Client: How can a nanobody hold on to a surface crowded with acidic side chains? That is the problem at this site on a 2Fe-2S ferredoxin-type domain-containing protein from Verrucomicrobiota.

The target sequence: MPKVTIMPGNHVAEVEPGTTLLDAGEHAGVDMEAGCFNCSCGTCVAEVISGMENLEEPTPEELDVLDQWNKDPEKYRLTCCVKVVKGDVTITQGH

The starting nanobody: QVQLVESGGGLVQPGGSLRLSCAASGFTFEYHRMNWYRQVPGQGLEWVTSILPSGGATYADSVKGRFTVSRDNPKSTVSLQMNSLKPEDTGVYYCMAERRSRPGEEHWGQGTQVTVSS

Folding the sequences together gives this model.
Amino acid sequence: MPKVTIMPGNHVAEVEPGTTLLDAGEHAGVDMEAGCFNCSCGTCVAEVISGMENLEEPTPEELDVLDQWNKDPEKYRLTCCVKVVKGDVTITQGH
Amino acid sequence: QVQLVESGGGLVQPGGSLRLSCAASGFTFEYHRMNWYRQVPGQGLEWVTSILPSGGATYADSVKGRFTVSRDNPKSTVSLQMNSLKPEDTGVYYCMAERRSRPGEEHWGQGTQVTVSS
């Protein structure tokens, strides 16, 4: 099962493939930042420390939002909509 | 190496139509906001339209309702359909790619000439 780690604090959850990073973080007991839950506002942005290849490719909609907030999609993802598909991922929220 | 190549320009009568195309290579096209600009003789460079990765588009007031921008992310192309052309649309049209996360890393094409004249 995919393992999602939320930094700081090393909070870990094992989740089903297809789980969003937001849901995984909440399963790990982290109070995750989110505003819109539909990939439109950018409040849920997180830096991917490792495991970007284990996430779904960004949709054009996610890319629009990341671009609006000056966030590089090669380093940042929107946790409310991006799903883990395999392997392990480590993130840190927003700022 | 990064390339943007515009095509489809030419001579057309007023009221006519043209379709411009811009083919991209050497960078992650789908991550970029794509733009069309034009250089009108005797004036500066003028923004025409922009299109986001999702296809959301904005237009200069002077072209709204006449021009339609589109993109094909799998093929790394952006197109500009220009209808109801006017003599004032004459100029060199440039394709430009940018990402707001990487300011100053703009990529420009060499331009294609559009001439609207009887």

Consultant: Carboxylates are well hydrated, so burying them is costly without new partners. The target presents Glu61, Asp64 and Asp67 in a helical stretch beside Pro60 and Leu63, then Asp72 and Glu74 in a loop. All structures and outcomes here are computed, not measured. Numbering is sequential along each chain, with no antibody scheme.

Client: Each change is made on the running best, initially the starting nanobody. What comes of proline 53 to arginine, in CDR2?

Consultant: Predicted affinity increases, and this design becomes the running best. Proline touches only the target's Leu63. Arginine keeps that contact, adds Pro60, forms salt bridges with Asp64 and Asp67, and hydrogen-bonds to Asp64 through its backbone. The binder's Arg33 loses its own bridge to Asp67, but pairing one long cation with two acids apparently outweighs that.

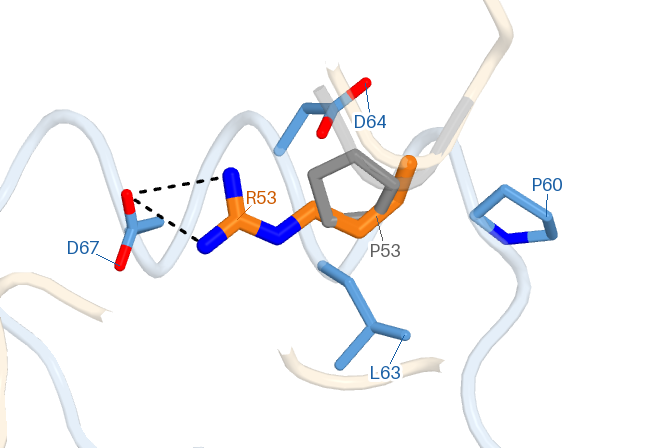
Proline 53 to arginine beside the target's Pro60, Leu63, Asp64 and Asp67, with the old side chain gray, the new one orange and target residues blue. Only one of the repeated predictions is pictured each time, with dashes for its possible hydrogen bonds; the description keeps to bonds found in a majority of the models.

Client: What about tyrosine 31 to lysine, in CDR1?

Consultant: That design underperforms badly in silico. The tyrosine rests against the target's Pro58, Leu63, Pro73 and Glu74, while the lysine variant has no dependable pose. This patch is largely nonpolar, so a broad ring probably suits it better than a flexible, charged chain.

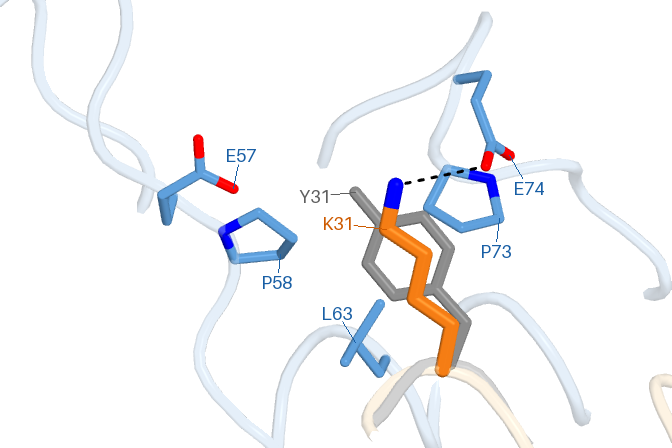
Tyrosine 31 to lysine, with the target's Glu57, Pro58, Leu63, Pro73 and Glu74.

Client: And arginine 102 to tryptophan, in CDR3?

Consultant: Predicted affinity decreases sharply. The arginine bridges the target's Asp72 and Glu74, and with tryptophan the binder cannot be placed reliably. An indole offers plenty of surface, but no charge to balance those acids.

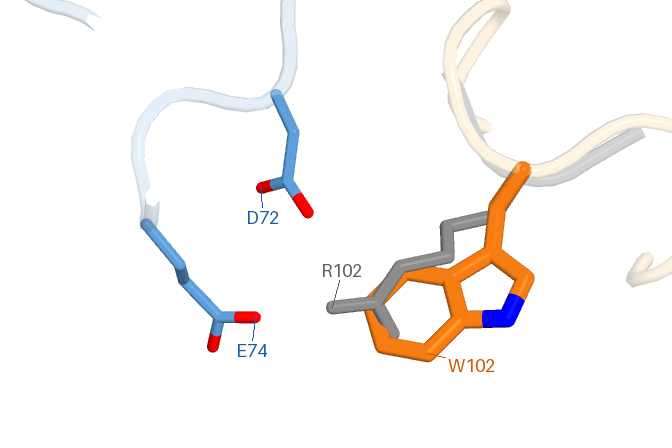
Arginine 102 to tryptophan near the target's Asp72 and Glu74.

Client: Suppose the change is arginine 102 to asparagine.

Consultant: It underperforms in silico, though less severely than tryptophan. Asparagine makes no lasting contact with the target, so both salt bridges go, and the binder's Arg99 also loses its bridge to the target's Asp72. The two substitutions together suggest that this position needs positive charge and reach.

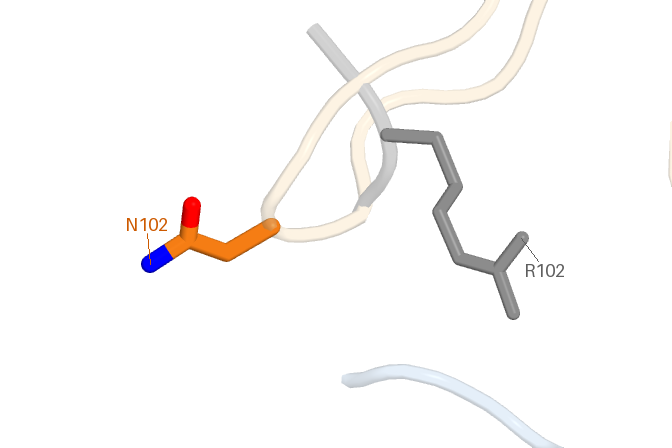
Arginine 102 to asparagine, with the old binder laid onto the new pose and no target residue near enough to draw.

Client: How does arginine 53 to glutamate fare?

Consultant: There is a large decrease in predicted affinity, and no trustworthy pose. The change removes the bridges to the target's Asp64 and Asp67 and puts a negative charge in their place, so repulsion likely compounds the loss.

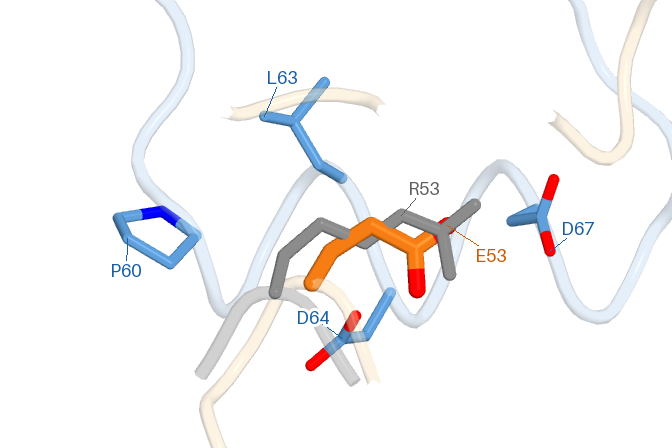
Arginine 53 to glutamate, laid onto the earlier design's pose, with the target's Pro60, Leu63, Asp64 and Asp67.

Client: What happens with arginine 99 to alanine, in CDR3?

Consultant: The design heavily underperforms in silico, and its placement is uncertain. Like the binder's Arg102, Arg99 pairs with the target's Asp72 and Glu74, which a methyl group cannot do. It seems that neither arginine can cover this acidic loop alone.

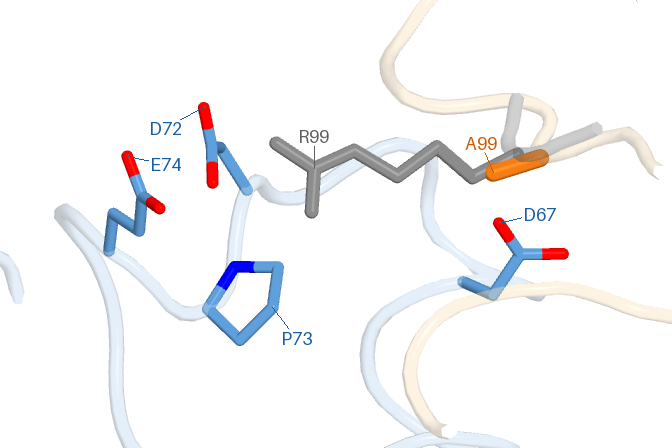
Arginine 99 to alanine, with the target's Asp67, Asp72, Pro73 and Glu74.

Client: In CDR2, what does leucine 52 to tyrosine do?

Consultant: Predicted affinity decreases steeply. Leucine lies against the target's Asp64, the same residue that the binder's Arg53 and Ser54 engage. A rigid ring may crowd that arrangement, although the variant yields no reliable pose in which to check.

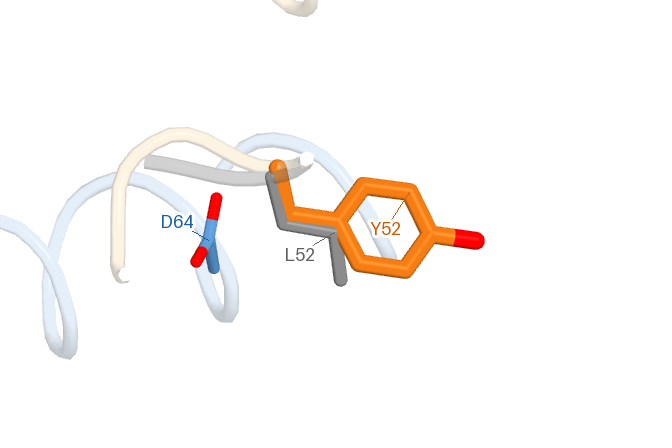
Leucine 52 to tyrosine next to the target's Asp64.

Client: And arginine 53 to tyrosine?

Consultant: In silico it underperforms by a wide margin, without a convincing binding mode. Tyrosine could in principle cover the target's Pro60 and Leu63, but it cannot replace the salt bridges to Asp64 and Asp67. Size alone appears insufficient here.

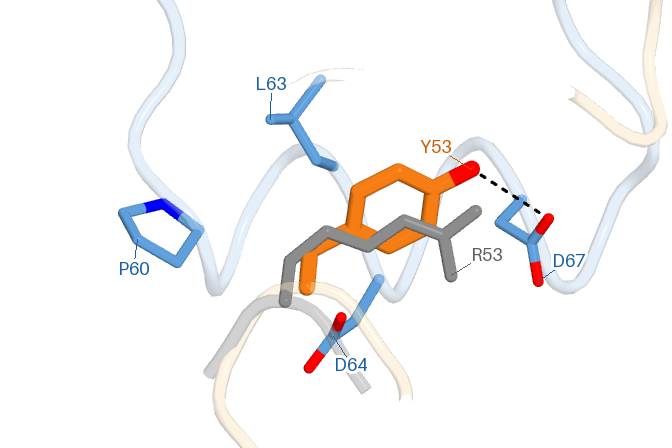
Arginine 53 to tyrosine among the target's Pro60, Leu63, Asp64 and Asp67.

Client: What follows from serine 101 to aspartate, in CDR3?

Consultant: Predicted affinity is about the same, so serine stays. Serine touches the target's Asp72. Aspartate adds Asn70 and Lys71, but brings its charge close to Asp67 and Asp72. Meanwhile, the binder's Tyr31 loses contact with the target's Pro58, and its Arg99 loses the bridge to Glu74. Gains and losses may cancel.

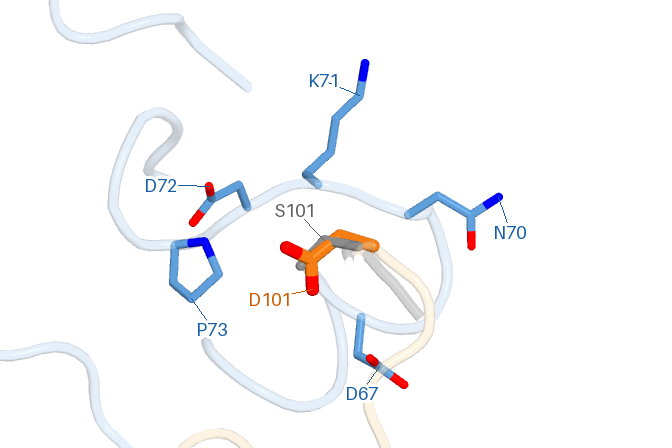
Serine 101 to aspartate, with the target's Asp67, Asn70, Lys71, Asp72 and Pro73.

Client: Next door, how about arginine 100 to asparagine?

Consultant: This design outperforms the running best in silico and replaces it. The arginine touches the target's Asp67 and hydrogen-bonds to Asn70, but forms no salt bridge. Asparagine gives up the Asn70 bond, keeps the one from its own backbone to Asp67, and adds one to the backbone of Asp67. The binder's Arg33 also regains its bridge to that aspartate. A short amide may fit here while leaving room for Arg33.

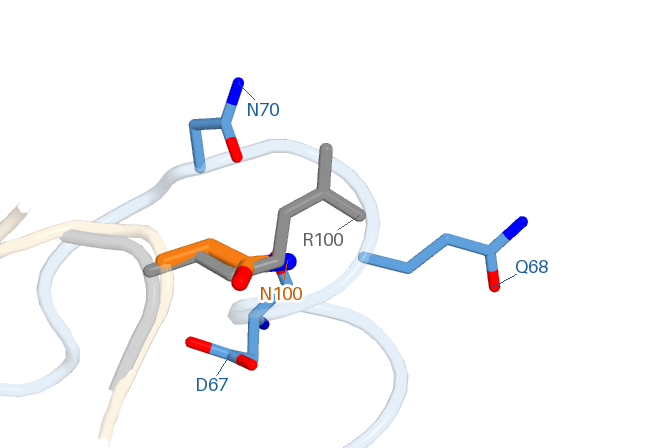
Arginine 100 to asparagine beside the target's Asp67, Gln68 and Asn70.

Client: With that in place, what about serine 54 to arginine, in CDR2?

Consultant: Predicted affinity decreases greatly, and no dependable pose emerges. Serine sits against the target's Pro60 and Glu61 and hydrogen-bonds to Asp64 through both backbone and side chain. Despite its complementary charge, arginine probably cannot reproduce that close fit of a small hydroxyl.

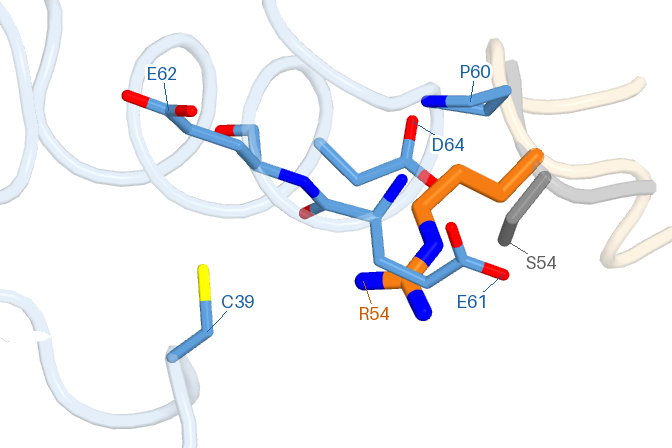
Serine 54 to arginine, laid onto the earlier design's pose, with the target's Cys39, Pro60, Glu61, Glu62 and Asp64.

Client: How does arginine 53 to tyrosine behave now that the binder carries Asn100?

Consultant: Once more it underperforms severely in silico, with no reliable placement. Although the running best now has Arg33 paired with the target's Asp67, that does not seem to make Arg53's bridges to Asp64 and Asp67 dispensable.

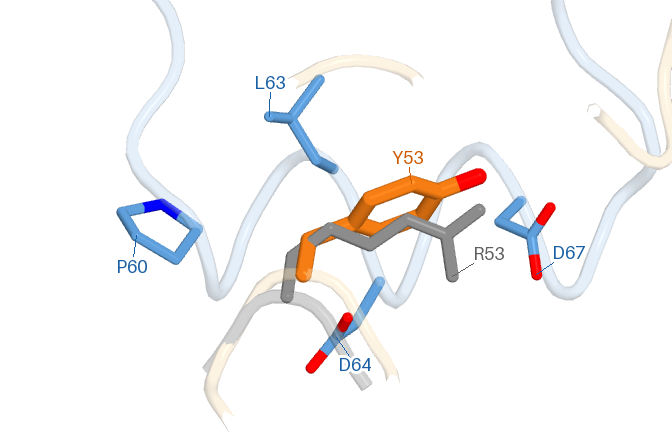
Arginine 53 to tyrosine in the Asn100 binder, with the target's Pro60, Leu63, Asp64 and Asp67.

Client: What is the effect of glutamate 30 to leucine, in CDR1?

Consultant: Predicted affinity increases, making this the running best. Glutamate only grazes the target's Leu63, whereas leucine settles against both Leu63 and Pro60. The benefit plausibly comes from matching a nonpolar patch, from removing a negative charge near an acidic surface, or from both.

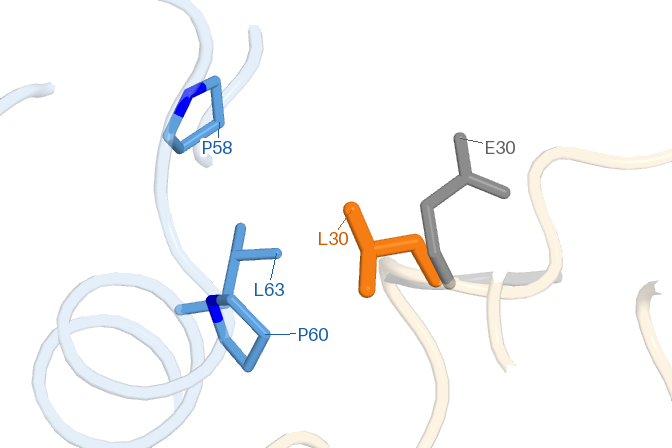
Glutamate 30 to leucine near the target's Pro58, Pro60 and Leu63.

Client: And arginine 53 to proline, restoring the starting residue?

Consultant: The decrease in predicted affinity is large. Proline still touches the target's Pro60 and Leu63, but loses every interaction with Asp64 and Asp67, and the binder's Ser54 slips away from the target's Glu61. Proline has neither a charge nor a backbone NH to donate, and nonpolar contact apparently cannot compensate.

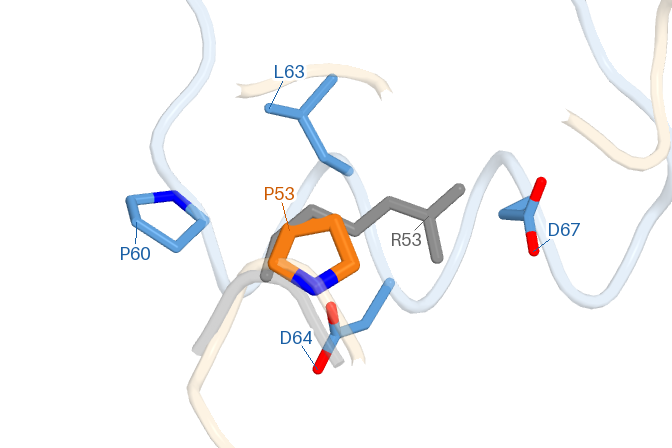
Arginine 53 to proline, with the target's Pro60, Leu63, Asp64 and Asp67.

Client: What does serine 54 to aspartate give?

Consultant: A design that strongly underperforms in silico. The backbone hydrogen bond to the target's Asp64 survives, as does contact with Glu61, but the side-chain bond and the Pro60 contact disappear. A carboxylate now faces Asp64. Since both charges fare poorly here, the small hydroxyl is probably what matters.

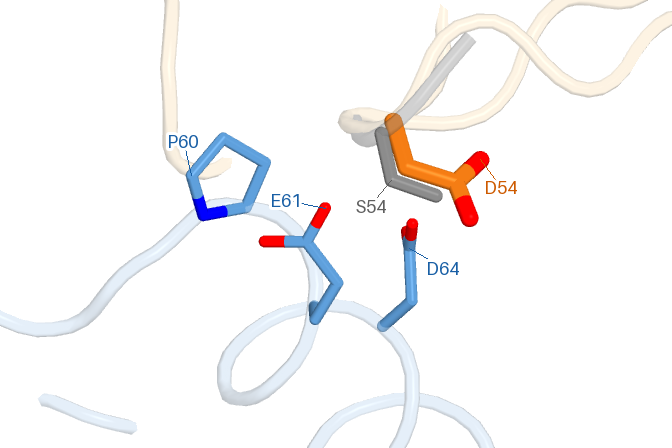
Serine 54 to aspartate beside the target's Pro60, Glu61 and Asp64.

Client: How about leucine 52 to lysine?

Consultant: Predicted affinity is essentially unchanged, and leucine is kept. Lysine lies against the target's Asp64 as leucine does, without forming a salt bridge. Its hydrocarbon stem may simply stand in for leucine.

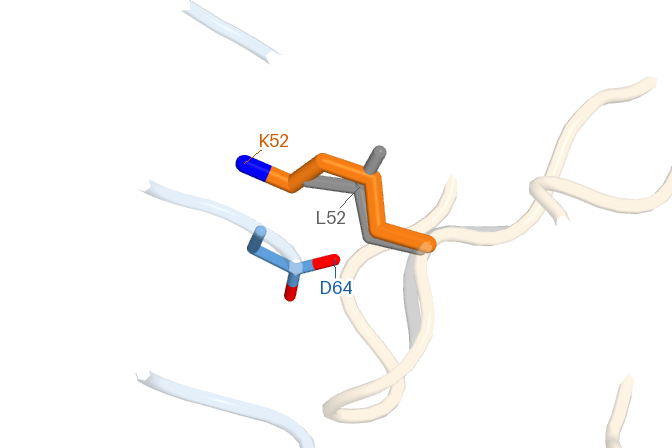
Leucine 52 to lysine next to the target's Asp64.

Client: What comes of asparagine 100 to tyrosine?

Consultant: Predicted affinity decreases by a lot. Tyrosine still touches the target's Asp67 and bonds to it through the binder's backbone. It loses the hydrogen bond to the backbone of Asp67, along with the contact Asn100 makes with Asn70 in the running best. Like the arginine result, this suggests that a compact polar group fits best.

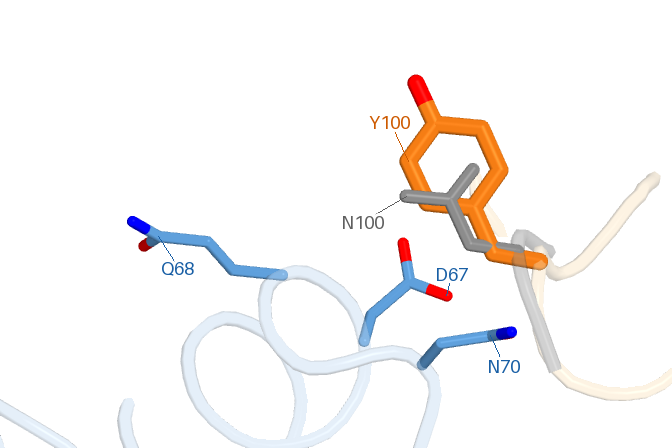
Asparagine 100 to tyrosine, with the target's Asp67, Gln68 and Asn70.

Client: And leucine 30 to valine?

Consultant: The two perform about equally in silico, so leucine remains. The shorter valine keeps contact with the target's Leu63 but no longer reaches Pro60. The earlier gain over glutamate therefore probably owes more to covering Leu63 or shedding the charge than to touching Pro60.

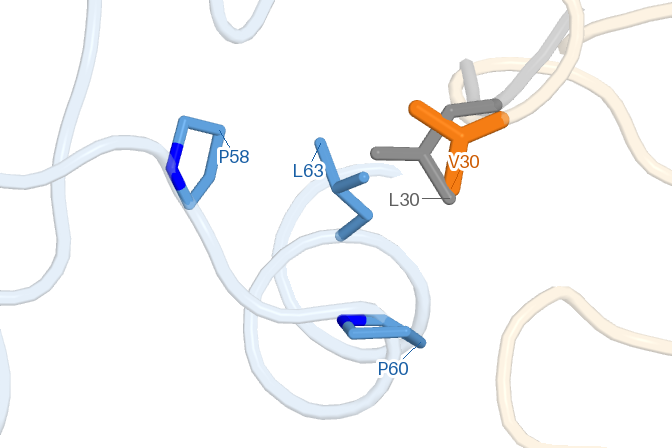
Leucine 30 to valine near the target's Pro58, Pro60 and Leu63.

Client: What about leucine 52 to proline?

Consultant: It underperforms in silico. Where leucine rests on the target's Asp64, proline scarcely reaches it, and it may also constrain the CDR2 backbone. Taking in the lysine and tyrosine results, this position seems to suit an extended aliphatic chain.

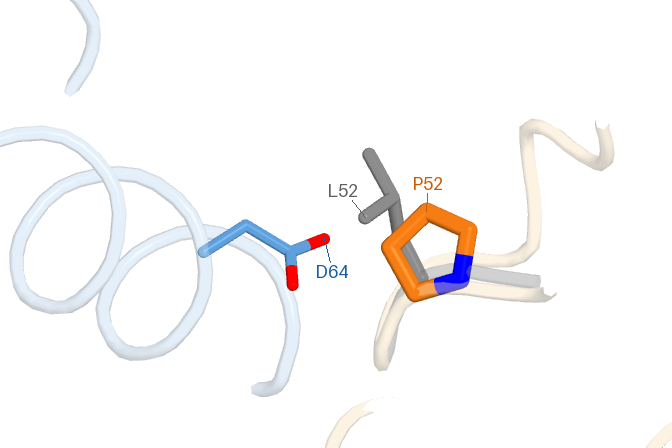
Leucine 52 to proline next to the target's Asp64.

Client: Which design is best overall?

Consultant: The one combining proline 53 to arginine, arginine 100 to asparagine and glutamate 30 to leucine. It far outperforms the starting nanobody in silico, although the predicted interface is only moderately certain.

Its sequence: QVQLVESGGGLVQPGGSLRLSCAASGFTFLYHRMNWYRQVPGQGLEWVTSILRSGGATYADSVKGRFTVSRDNPKSTVSLQMNSLKPEDTGVYYCMAERNSRPGEEHWGQGTQVTVSS

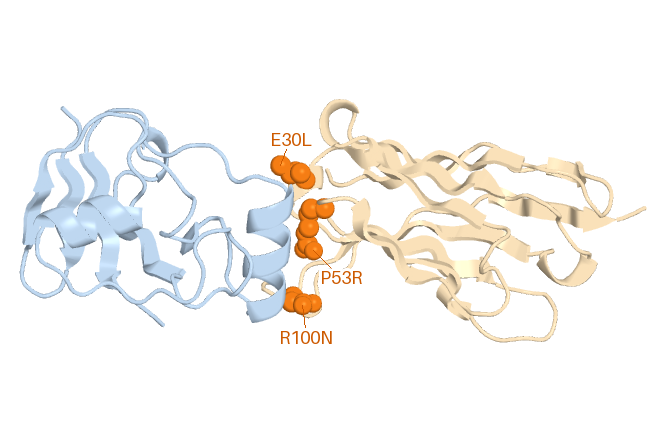
The whole final complex, with the target pale blue, the binder pale orange and the side chains that differ from the start as orange spheres.

Client: So what does this target want from a binder?

Consultant: The predictions favor positive charge where it can form salt bridges: the binder's Arg53 with the target's Asp64 and Asp67, and its Arg99 and Arg102 with Asp72 and Glu74. Arg33 also pairs with the target's Asp67, though no change tests it directly.

Between those anchors, they favor small hydrogen-bonding side chains, with Ser54 facing the target's Asp64 and Asn100 facing the backbone of Asp67. The nonpolar patch around the target's Leu63 suits the binder's Tyr31 and either leucine or valine at 30. Binder position 52 accepts leucine or lysine, and 101 accepts serine or aspartate.

They disfavor replacing the arginines at binder positions 53, 99 and 102, putting acids at 30, 53 or 54, and placing tyrosine at 52 or 100 or proline at 52. Nor do they reward positive charge everywhere: lysine at 31 and arginine at 54 fare far worse, and asparagine is preferred to arginine at 100.